Nanobody changes against an ATP-binding protein from Chloroflexota

A loop aspartate, ringed by positive side chains from all three binding loops of the starting nanobody, was the most distinctive residue of this site. The target was an ATP-binding protein from Chloroflexota, possibly a single domain of it. All structures and outcomes here were computed, with no affinity measurements behind them.

Target sequence: MPGNLRGQLEEARRRREVEQREFERQQAALHNGDIARGVHQRILIVGPCASGKSALVEALRQQGYNAHSAAQEHSHVKTMWLMNKPSHLIYLEVGIEAIKRRRNISWGAEYLQEENLRLAHARVHADCIINTDNLTPEQVVARALTFLHEAGLRE

Starting nanobody: QVQLQESGGGLVQAGGSLRLSCTVSGRTSSTHKMGWFRQAAGKGREFVAAMRYETGGTYHTDSVKGRFTISKDSAKNTMYLQMNSLKPEDTAVYYCAHLTRTSSGNTTRRKYNWGQGTQVTVSS

Structure prediction before any mutation:
């Protein structure tokens, strides 16, 4: 096949495979890790692409929290986040101008709006919503930690 | 403003059962979250169990897992804590909590509204 078409097909397949592996990893964590840890409280982070989910998850894990993320922004199942059974849900908000500064990208507000629609159910149930537009990653972590300390979770 | 009323506490022998109730009145949202905390004499308040009221997801601290069950009756705006296989270590004042979202600056987060508490005493 021509390189352009084959490349497009391979990228689409890779994307689907990444999404499927992430889903399977989340299911395995629910089964294996949660059973082993009992009622250990689970913190789930959701938000649009470029909102800083992975950085926050890593920072919270380094502090000893059972933190995870889910790709709710890519799911047509509005309640997918519930499968993680999170005791605490943190929602990271981001506006298009902040995304452009962080990623130097050109995709428009319509793509972000589509992600926000997929996230709407999680947002109305979130225990903590952090608007990240004018915050550094360290400041986002500090806001999340303040919330978790108030919720009675360990330091 | 939300008002919480707990009931169902009392004295029970080890191995026994009690059911606590928490009735909510006042303005609530459909996405509210409720929970139970307890405070033993001379100790801090600790988390026991919570639920997301609309979706039914429940969470328990390790020491009560398998013994305590949180549930609800939506028609009565009431949350329950069924406590089975009670141990002397479960002796405490049990507080109902209703969690509402409040915003300050760039953060919206749930904050607690507490009930007055109900005493549970488990004798050996």
């Amino acid at each position: 096949m021509p390189g352009n078409l084959r490349g497009q097909l391979e990228e689409a397949r890779r994307r689907r495979e990444v999404e499927q592996r992430e889903f399977e990893r989340q299911q395995a964590a629910l089964h294996n890790g949660d059973i082993a840890r009992g009622v250990h409280q689970r913190i789930l982070i959701v938000g649009p692409c470029a909102s800083g989910k992975s950085a926050l998850v890593e920072a919270l894990r380094q502090q000893g929290y059972n933190a995870h993320s889910a790709a709710q922004e890519h799911s047509h199942v509005k309640t997918m986040w519930l499968m993680n059974k999170p005791s605490h849900l943190i929602y990271l908000e981001v506006g298009i101008e902040a995304i452009k500064r962080r990623r130097n990208i050109s995709w428009g507000a319509e793509y972000l709006q589509e992600e926000n629609l997929r996230l709407a159910h999680a947002r109305v149930h979130a225990d903590c919503i952090i608007n990240t537009d004018n915050l550094t990653p360290e400041q986002v972590v500090a806001r999340a930690l303040t919330f978790l300390h108030e919720a009675g979770l360990r330091e | 403003q939300v008002q919480l009323q707990e009931s169902g506490g009392g004295l029970v022998q080890a191995g026994g059962s009690l059911r606590l109730s928490c009735t909510v009145s006042g303005r609530t949202s459909s996405t509210h979250k409720m929970g139970w905390f307890r405070q033993a004499a001379g100790k801090g308040r600790e988390f026991v169990a919570a639920m997301r009221y609309e979706t039914g997801g429940t969470y328990h601290t390790d020491s009560v897992k398998g013994r305590f069950t949180i549930s609800k009756d939506s028609a009565k705006n009431t949350m329950y804590l069924q406590m089975n296989s009670l141990k002397p270590e479960d002796t405490a004042v049990y507080y109902c909590a209703h969690l509402t979202r409040t915003s300050s600056g760039n953060t919206t987060r749930r904050k607690y509204n507490w009930g007055q508490g109900t005493q549970v005493t488990v004798s050996s």

Numbering runs sequentially along each chain, without an antibody scheme. The aspartate, target Asp127, formed salt bridges with binder Lys33 (CDR1), Arg52 (CDR2) and Arg110 (CDR3). CDR2 also covered the target's Pro86 loop, while CDR3 ran along the strand holding Ile129 and Asn131. Each mutant was made from, and compared with, the best design so far, called the baseline. Changed residues always belong to the binder.

Mutant 1. Tyr59 to Gly in CDR2, with Tyr112 to Glu in CDR3, was predicted to be severely damaging. Tyr59 had rested against target Pro86 and Ser87 and hydrogen-bonded to the Pro86 backbone, while Tyr112 had held target Ala151. Losing both rings plausibly removed support, but the mutant could not be placed reliably.

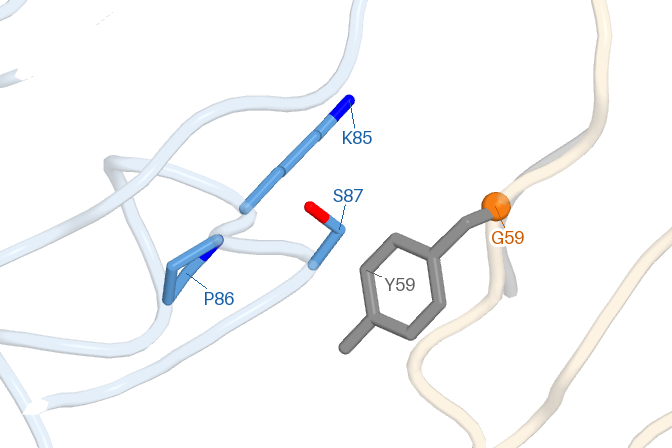
Tyr59 to Gly overlaid on the earlier pose near target Lys85, Pro86 and Ser87, with the old side chain gray, the new orange and the target blue. Each close-up shows one of several predicted models, with close polar atoms joined by dashes; some don't hold up in repeat predictions, and the text doesn't count them.

Mutant 2. Tyr59 to Trp and Asn106 to Asp (CDR3) scored far above the baseline. The larger ring reached target His40 and Lys85 as well as Pro86 and Ser87. Asp106 kept the backbone pairing with target Asn131 and turned a hydrogen bond with target Arg143 into a salt bridge. Either could explain the gain, and both were carried forward.

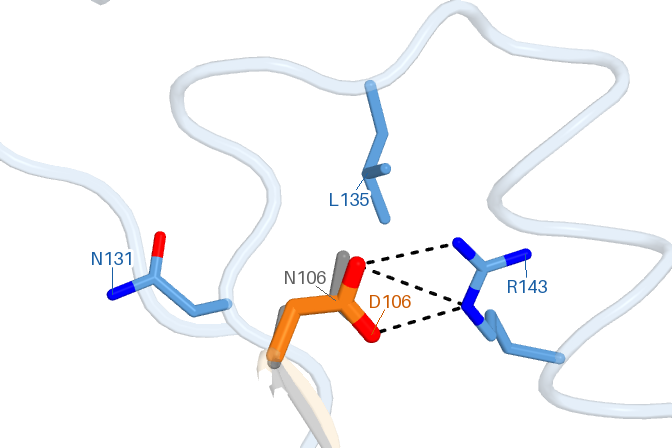
Asn106 to Asp, with target Asn131, Leu135 and Arg143.

Mutant 3. Asp106 to Val with Thr107 to Ser was far inferior by the score. No dependable pose emerged. Thr107 had only grazed the target, so the likelier cause was valine's inability to pair with the charge of target Arg143.

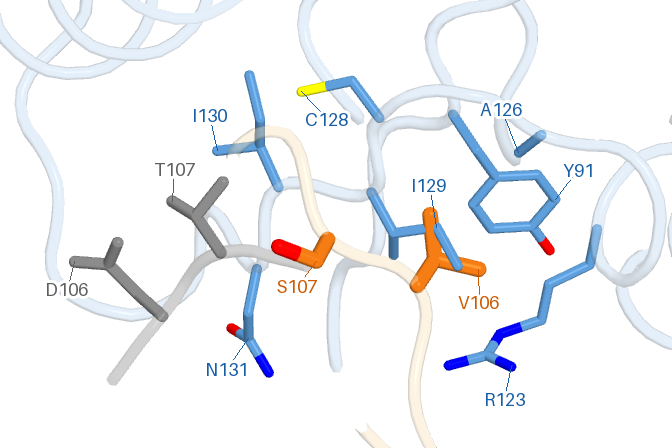
Asp106 to Val and Thr107 to Ser overlaid on the earlier pose, beside target Cys128, Ile129, Ile130 and Asn131.

Mutant 4. Gly57 to Leu, alone in CDR2, was predicted to strengthen binding. Glycine had made no lasting contact, whereas leucine lay against target Lys85 and Pro86, probably covering their nonpolar carbons. Binder Arg52 gained a hydrogen bond to the target's Ser87 backbone, although Trp59 gave up its Lys85 hydrogen bond and Pro86 contact. Leu57 joined the baseline.

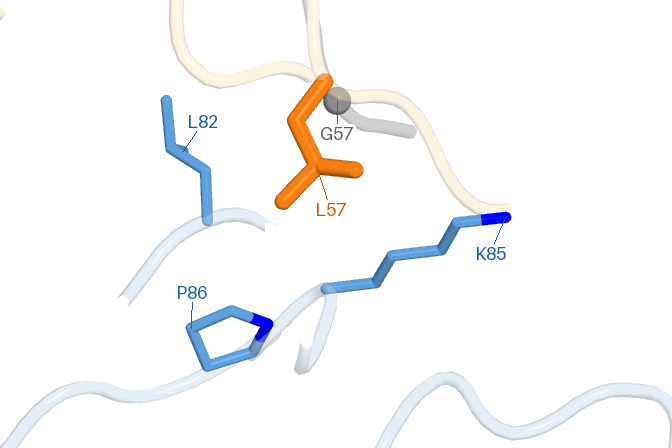
Gly57 to Leu, with target Leu82, Lys85 and Pro86.

Mutant 5. Thr31 to Ile in CDR1, with Trp59 to Tyr, scored far below the baseline. Thr31 had touched target Val124 and His125 and hydrogen-bonded to the Val124 backbone. Isoleucine, which has no hydroxyl, kept none of this. Tyr59 met target Ser87 and His88, but the nanobody shifted and its Arg101 lost a bond to the target's Arg123 backbone.

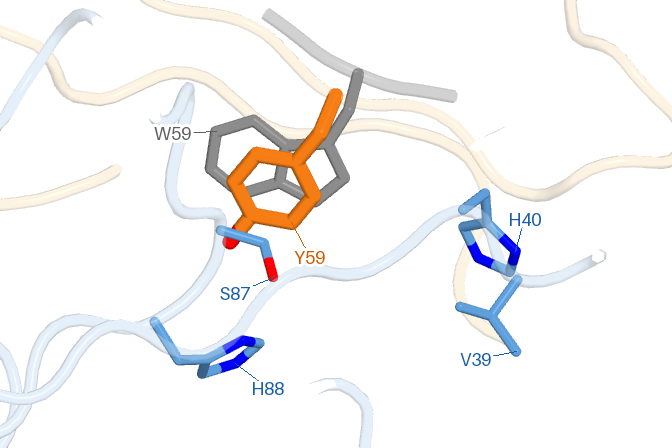
Trp59 to Tyr, with target His40, Ser87 and His88.

Mutant 6. Thr31 to Ile, this time with Glu54 to Arg in CDR2, was predicted to weaken binding. Ile31 again disengaged, and Arg54 touched target His125 without glutamate's hydrogen bond. The pose moved with many of the same contact changes as before, pointing to the shared isoleucine as a probable cause.

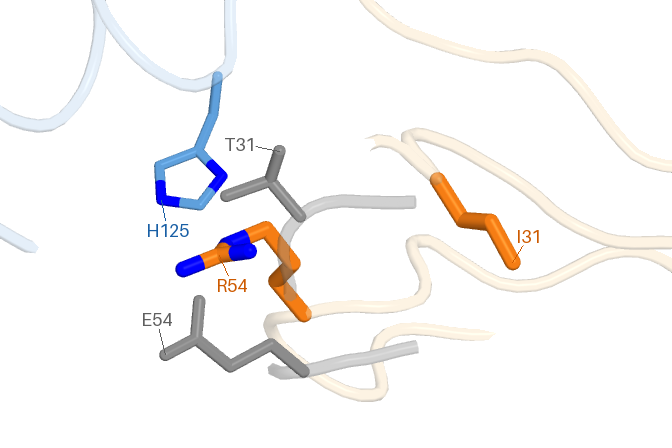
Glu54 to Arg and Thr31 to Ile near target His125, with the old binder overlaid on the new pose.

Mutant 7. Arg110 to Leu and Tyr112 to Gly were predicted to be tolerated, scoring about level with the baseline. Leu110 traded the salt bridge and backbone bonds around target Asp127 for packing against Asp127 and Phe147. Tyr112 had by then been marginal. In the shifted pose, binder His32 bonded to target His125 and Asp127 while Thr31 let go, which may have compensated. Neither change was kept.

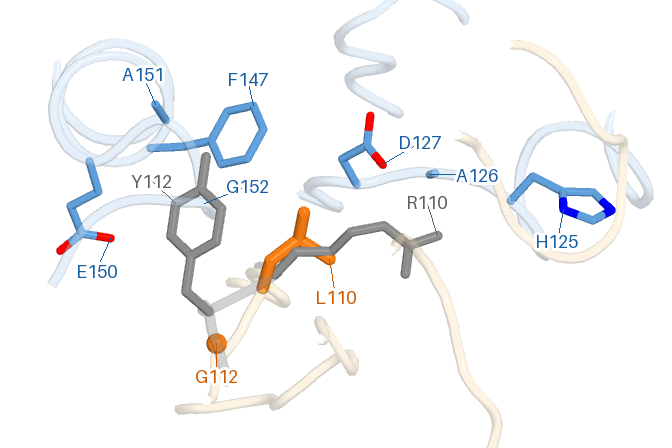
Arg110 to Leu and Tyr112 to Gly, with target His125, Asp127, Phe147 and Ala151.

Mutant 8. Leu99 to Gly and Thr108 to Ile, both in CDR3, were predicted to be advantageous. Position 99 had no lasting target contact either way. Ile108 kept threonine's backbone pairing and packing with target Ile129, offering that residue a more hydrophobic partner, and binder Arg110 gained a bond to the target's Ala126 backbone. The contributions could not be separated, and both changes entered the baseline.

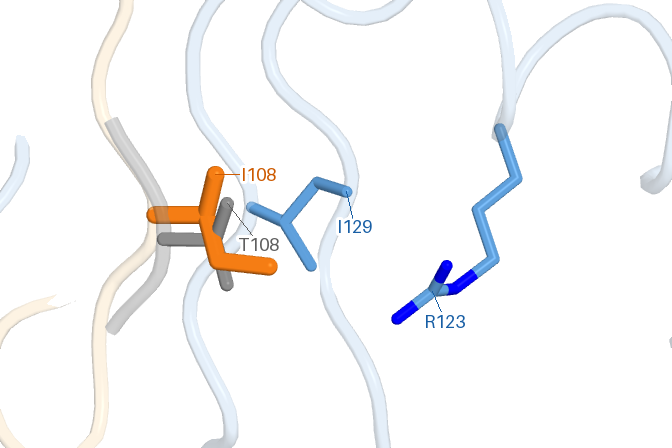
Thr108 to Ile, with target Arg123 and Ile129.

Mutant 9. Thr31 to Val with Ile108 to Tyr was inferior by the score. Valine still touched target Val124 and His125 but lost the hydrogen bond. Tyr108 retained the backbone pairing with target Ile129 without packing against it, suggesting that a long ring fitted less well than a branched side chain. Binder Glu54 also left target His125.

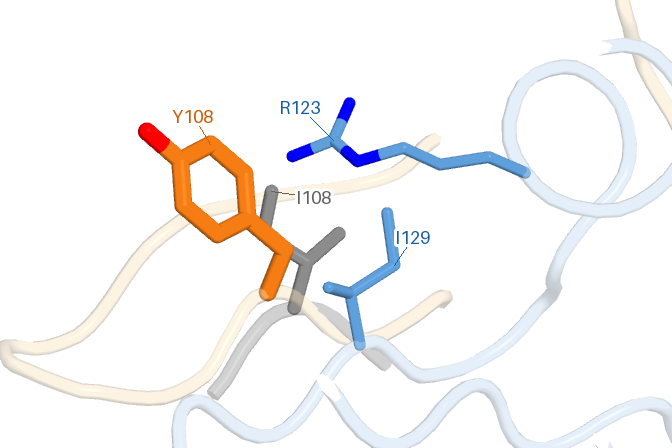
Ile108 to Tyr, with target Arg123 and Ile129.

Mutant 10. Trp59 to Tyr and Arg101 to Tyr (CDR3) scored below the baseline. Tyr59 added a bond to the target's Ser87 backbone. Arg101, however, had hydrogen-bonded to the backbone of target Arg123, Val124 and Ala126, and tyrosine kept only Ala126. Those bonds may have been worth more than relief from the nearby positive charge of Arg123.

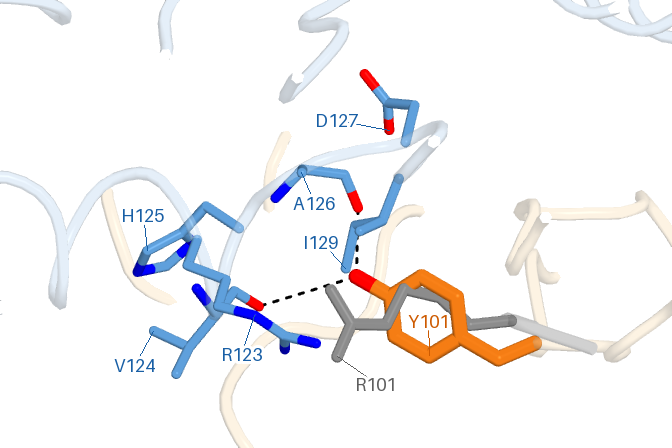
Arg101 to Tyr, with target Arg123, Val124 and Ala126.

Mutant 11. Lys33 to Ser with Arg110 to Pro was predicted to weaken binding greatly. Both salt bridges to target Asp127 vanished, as did Lys33's bond to the target's Ser87 backbone. Proline also lacks the amide hydrogen used in strand pairing. The nanobody moved, leaving the new residues only brushing target Ile35 and Asn32.

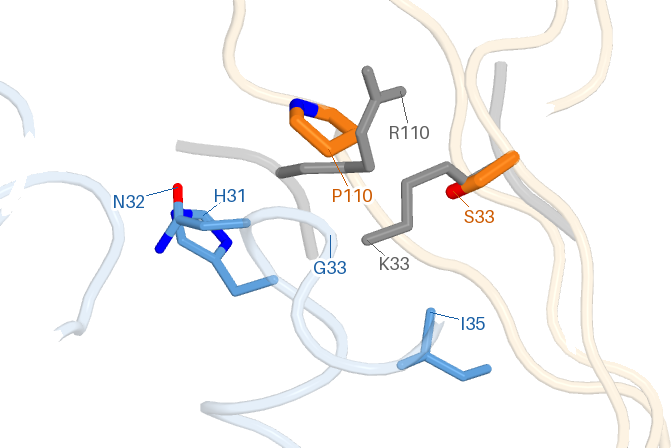
Lys33 to Ser and Arg110 to Pro near target Asn32 and Ile35, with the old binder overlaid on the new pose.

Mutant 12. Arg52 to Ser, on its own, scored far below the baseline. Arginine had lain against target Trp81, paired with Asp127 and hydrogen-bonded to the backbone of Pro86, Ser87 and His125. Serine scarcely reached His125, and the pose shifted. The long, charged side chain apparently tied two stretches of the target to CDR2.

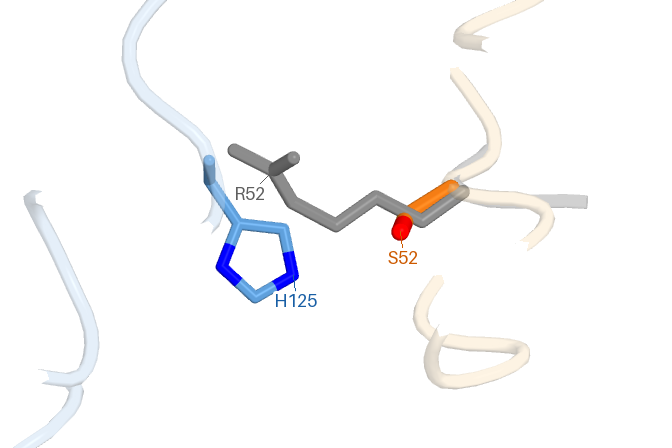
Arg52 to Ser near target His125, with the old binder overlaid on the new pose.

Mutant 13. Thr55 to Pro in CDR2, with Asp106 to Glu, was far inferior by the score. Pro55 still met target Leu82, and Glu106 kept its links to target Asn131 and Arg143 but lost Leu135. Binder Glu54 left target His125, and Thr31 lost its hydrogen bond. Proline may have distorted CDR2, though these contacts did not fully explain so large a drop.

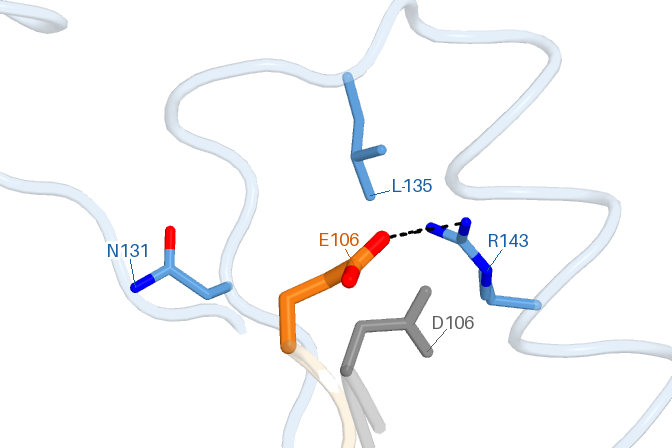
Asp106 to Glu, with target Asn131, Leu135 and Arg143.

Mutant 14. Glu54 to Ser and Lys111 to Tyr (CDR3) were predicted to be strongly damaging. Serine was probably too short to keep glutamate's hydrogen bond and packing with target His125. Lys111 had been only loosely near target Glu150, and tyrosine found no partner. The pose shifted, breaking binder Thr31's bond to target Val124.

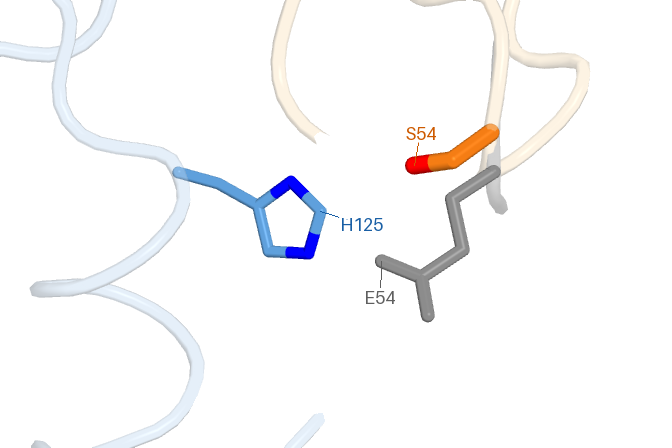
Glu54 to Ser, with target His125.

Mutant 15. With Leu57 to Ile and Asp106 to Phe, the design scored far below the baseline. Ile57 preserved the contacts with target Lys85 and Pro86. Phe106 lost the Arg143 salt bridge, Asn131 pairing and Leu135 contact on the target, making this bulky, uncharged ring the likelier cause.

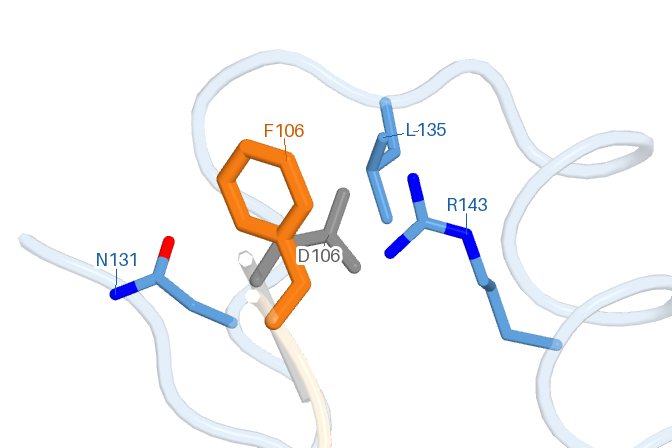
Asp106 to Phe, with target Asn131, Leu135 and Arg143.

Mutant 16. Arg109 to Asp and Arg110 to Val were predicted to weaken binding. Asp109 stayed against target Phe147 but lost the salt bridge to Glu150, which binder Lys111 took over. Val110 kept its backbone pairing with target Asp127 but not the salt bridge or the bonds to His125 and Ala126. Since leucine had been tolerated at 110, placing an acid near Glu150 may have contributed to the loss.

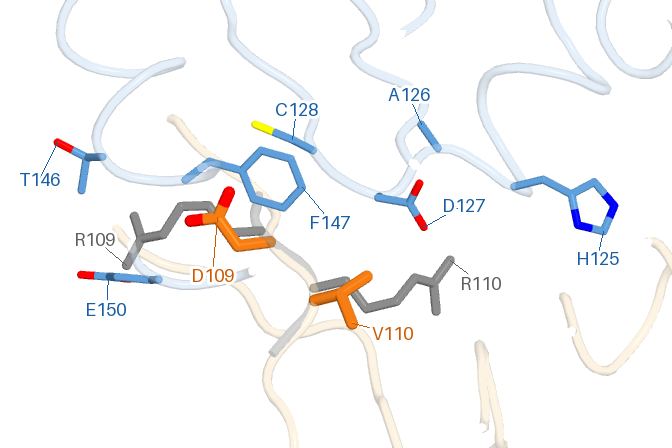
Arg109 to Asp and Arg110 to Val, with target Asp127, Phe147 and Glu150.

Mutant 17. Leu57 to Ile with Arg101 to Lys was inferior by the score. Ile57 stayed on target Lys85 and exchanged Pro86 for Leu82. Lys101 bonded to the backbone of target Val124 and Ala126 but not Arg123, suggesting that charge alone could not replace arginine's broad hydrogen-bonding group.

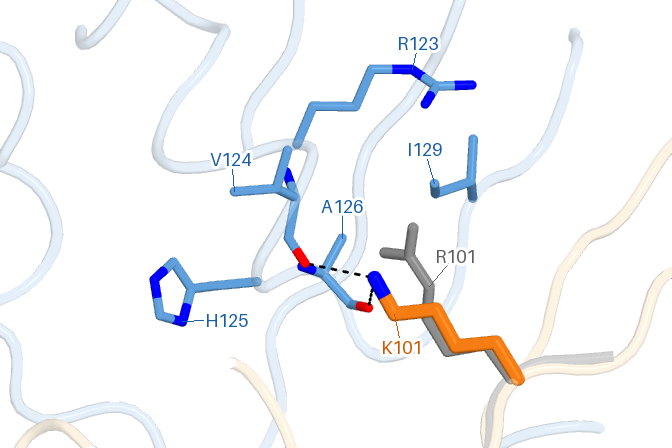
Arg101 to Lys, with target Arg123, Val124 and Ala126.

The best design was mutant 8, carrying Gly57 to Leu, Tyr59 to Trp, Leu99 to Gly, Asn106 to Asp and Thr108 to Ile. It scored far above the starting nanobody, with a confidently modelled interface.

Final nanobody: QVQLQESGGGLVQAGGSLRLSCTVSGRTSSTHKMGWFRQAAGKGREFVAAMRYETGLTWHTDSVKGRFTISKDSAKNTMYLQMNSLKPEDTAVYYCAHGTRTSSGDTIRRKYNWGQGTQVTVSS

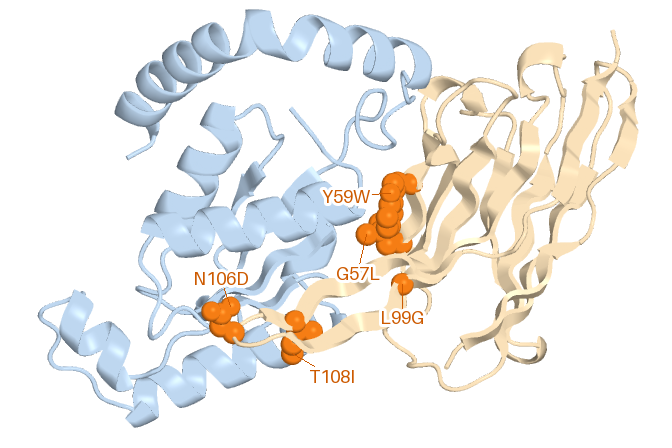
The final complex, with the target pale blue, the binder pale orange and side chains differing from the start as orange spheres.

The predictions favored positive, hydrogen-bonding side chains around target Asp127 and the neighboring loop backbone. Binder Arg52 had the clearest support, with Lys33 and Arg101 beside it, while Arg110 could be replaced in one shifted pose. At target Val124 and His125, the favored partners were a small hydroxyl at binder position 31 and glutamate at 54. The target's Lys85 to Ser87 stretch suited leucine at 57 and tryptophan at 59. Along CDR3, the preferred pattern was aspartate at 106 facing target Arg143, isoleucine at 108 against Ile129 and arginine at 109 facing Glu150, with backbone pairing intact.

The predictions argued against shortening Arg52, putting hydrophobic residues at 31 or 106, adding a ring at 101 or 108, an acid at 109, or proline at 55 or 110. Only the changes at 52 and Gly57 to Leu were tested alone, so the other preferences remain inferences from paired changes.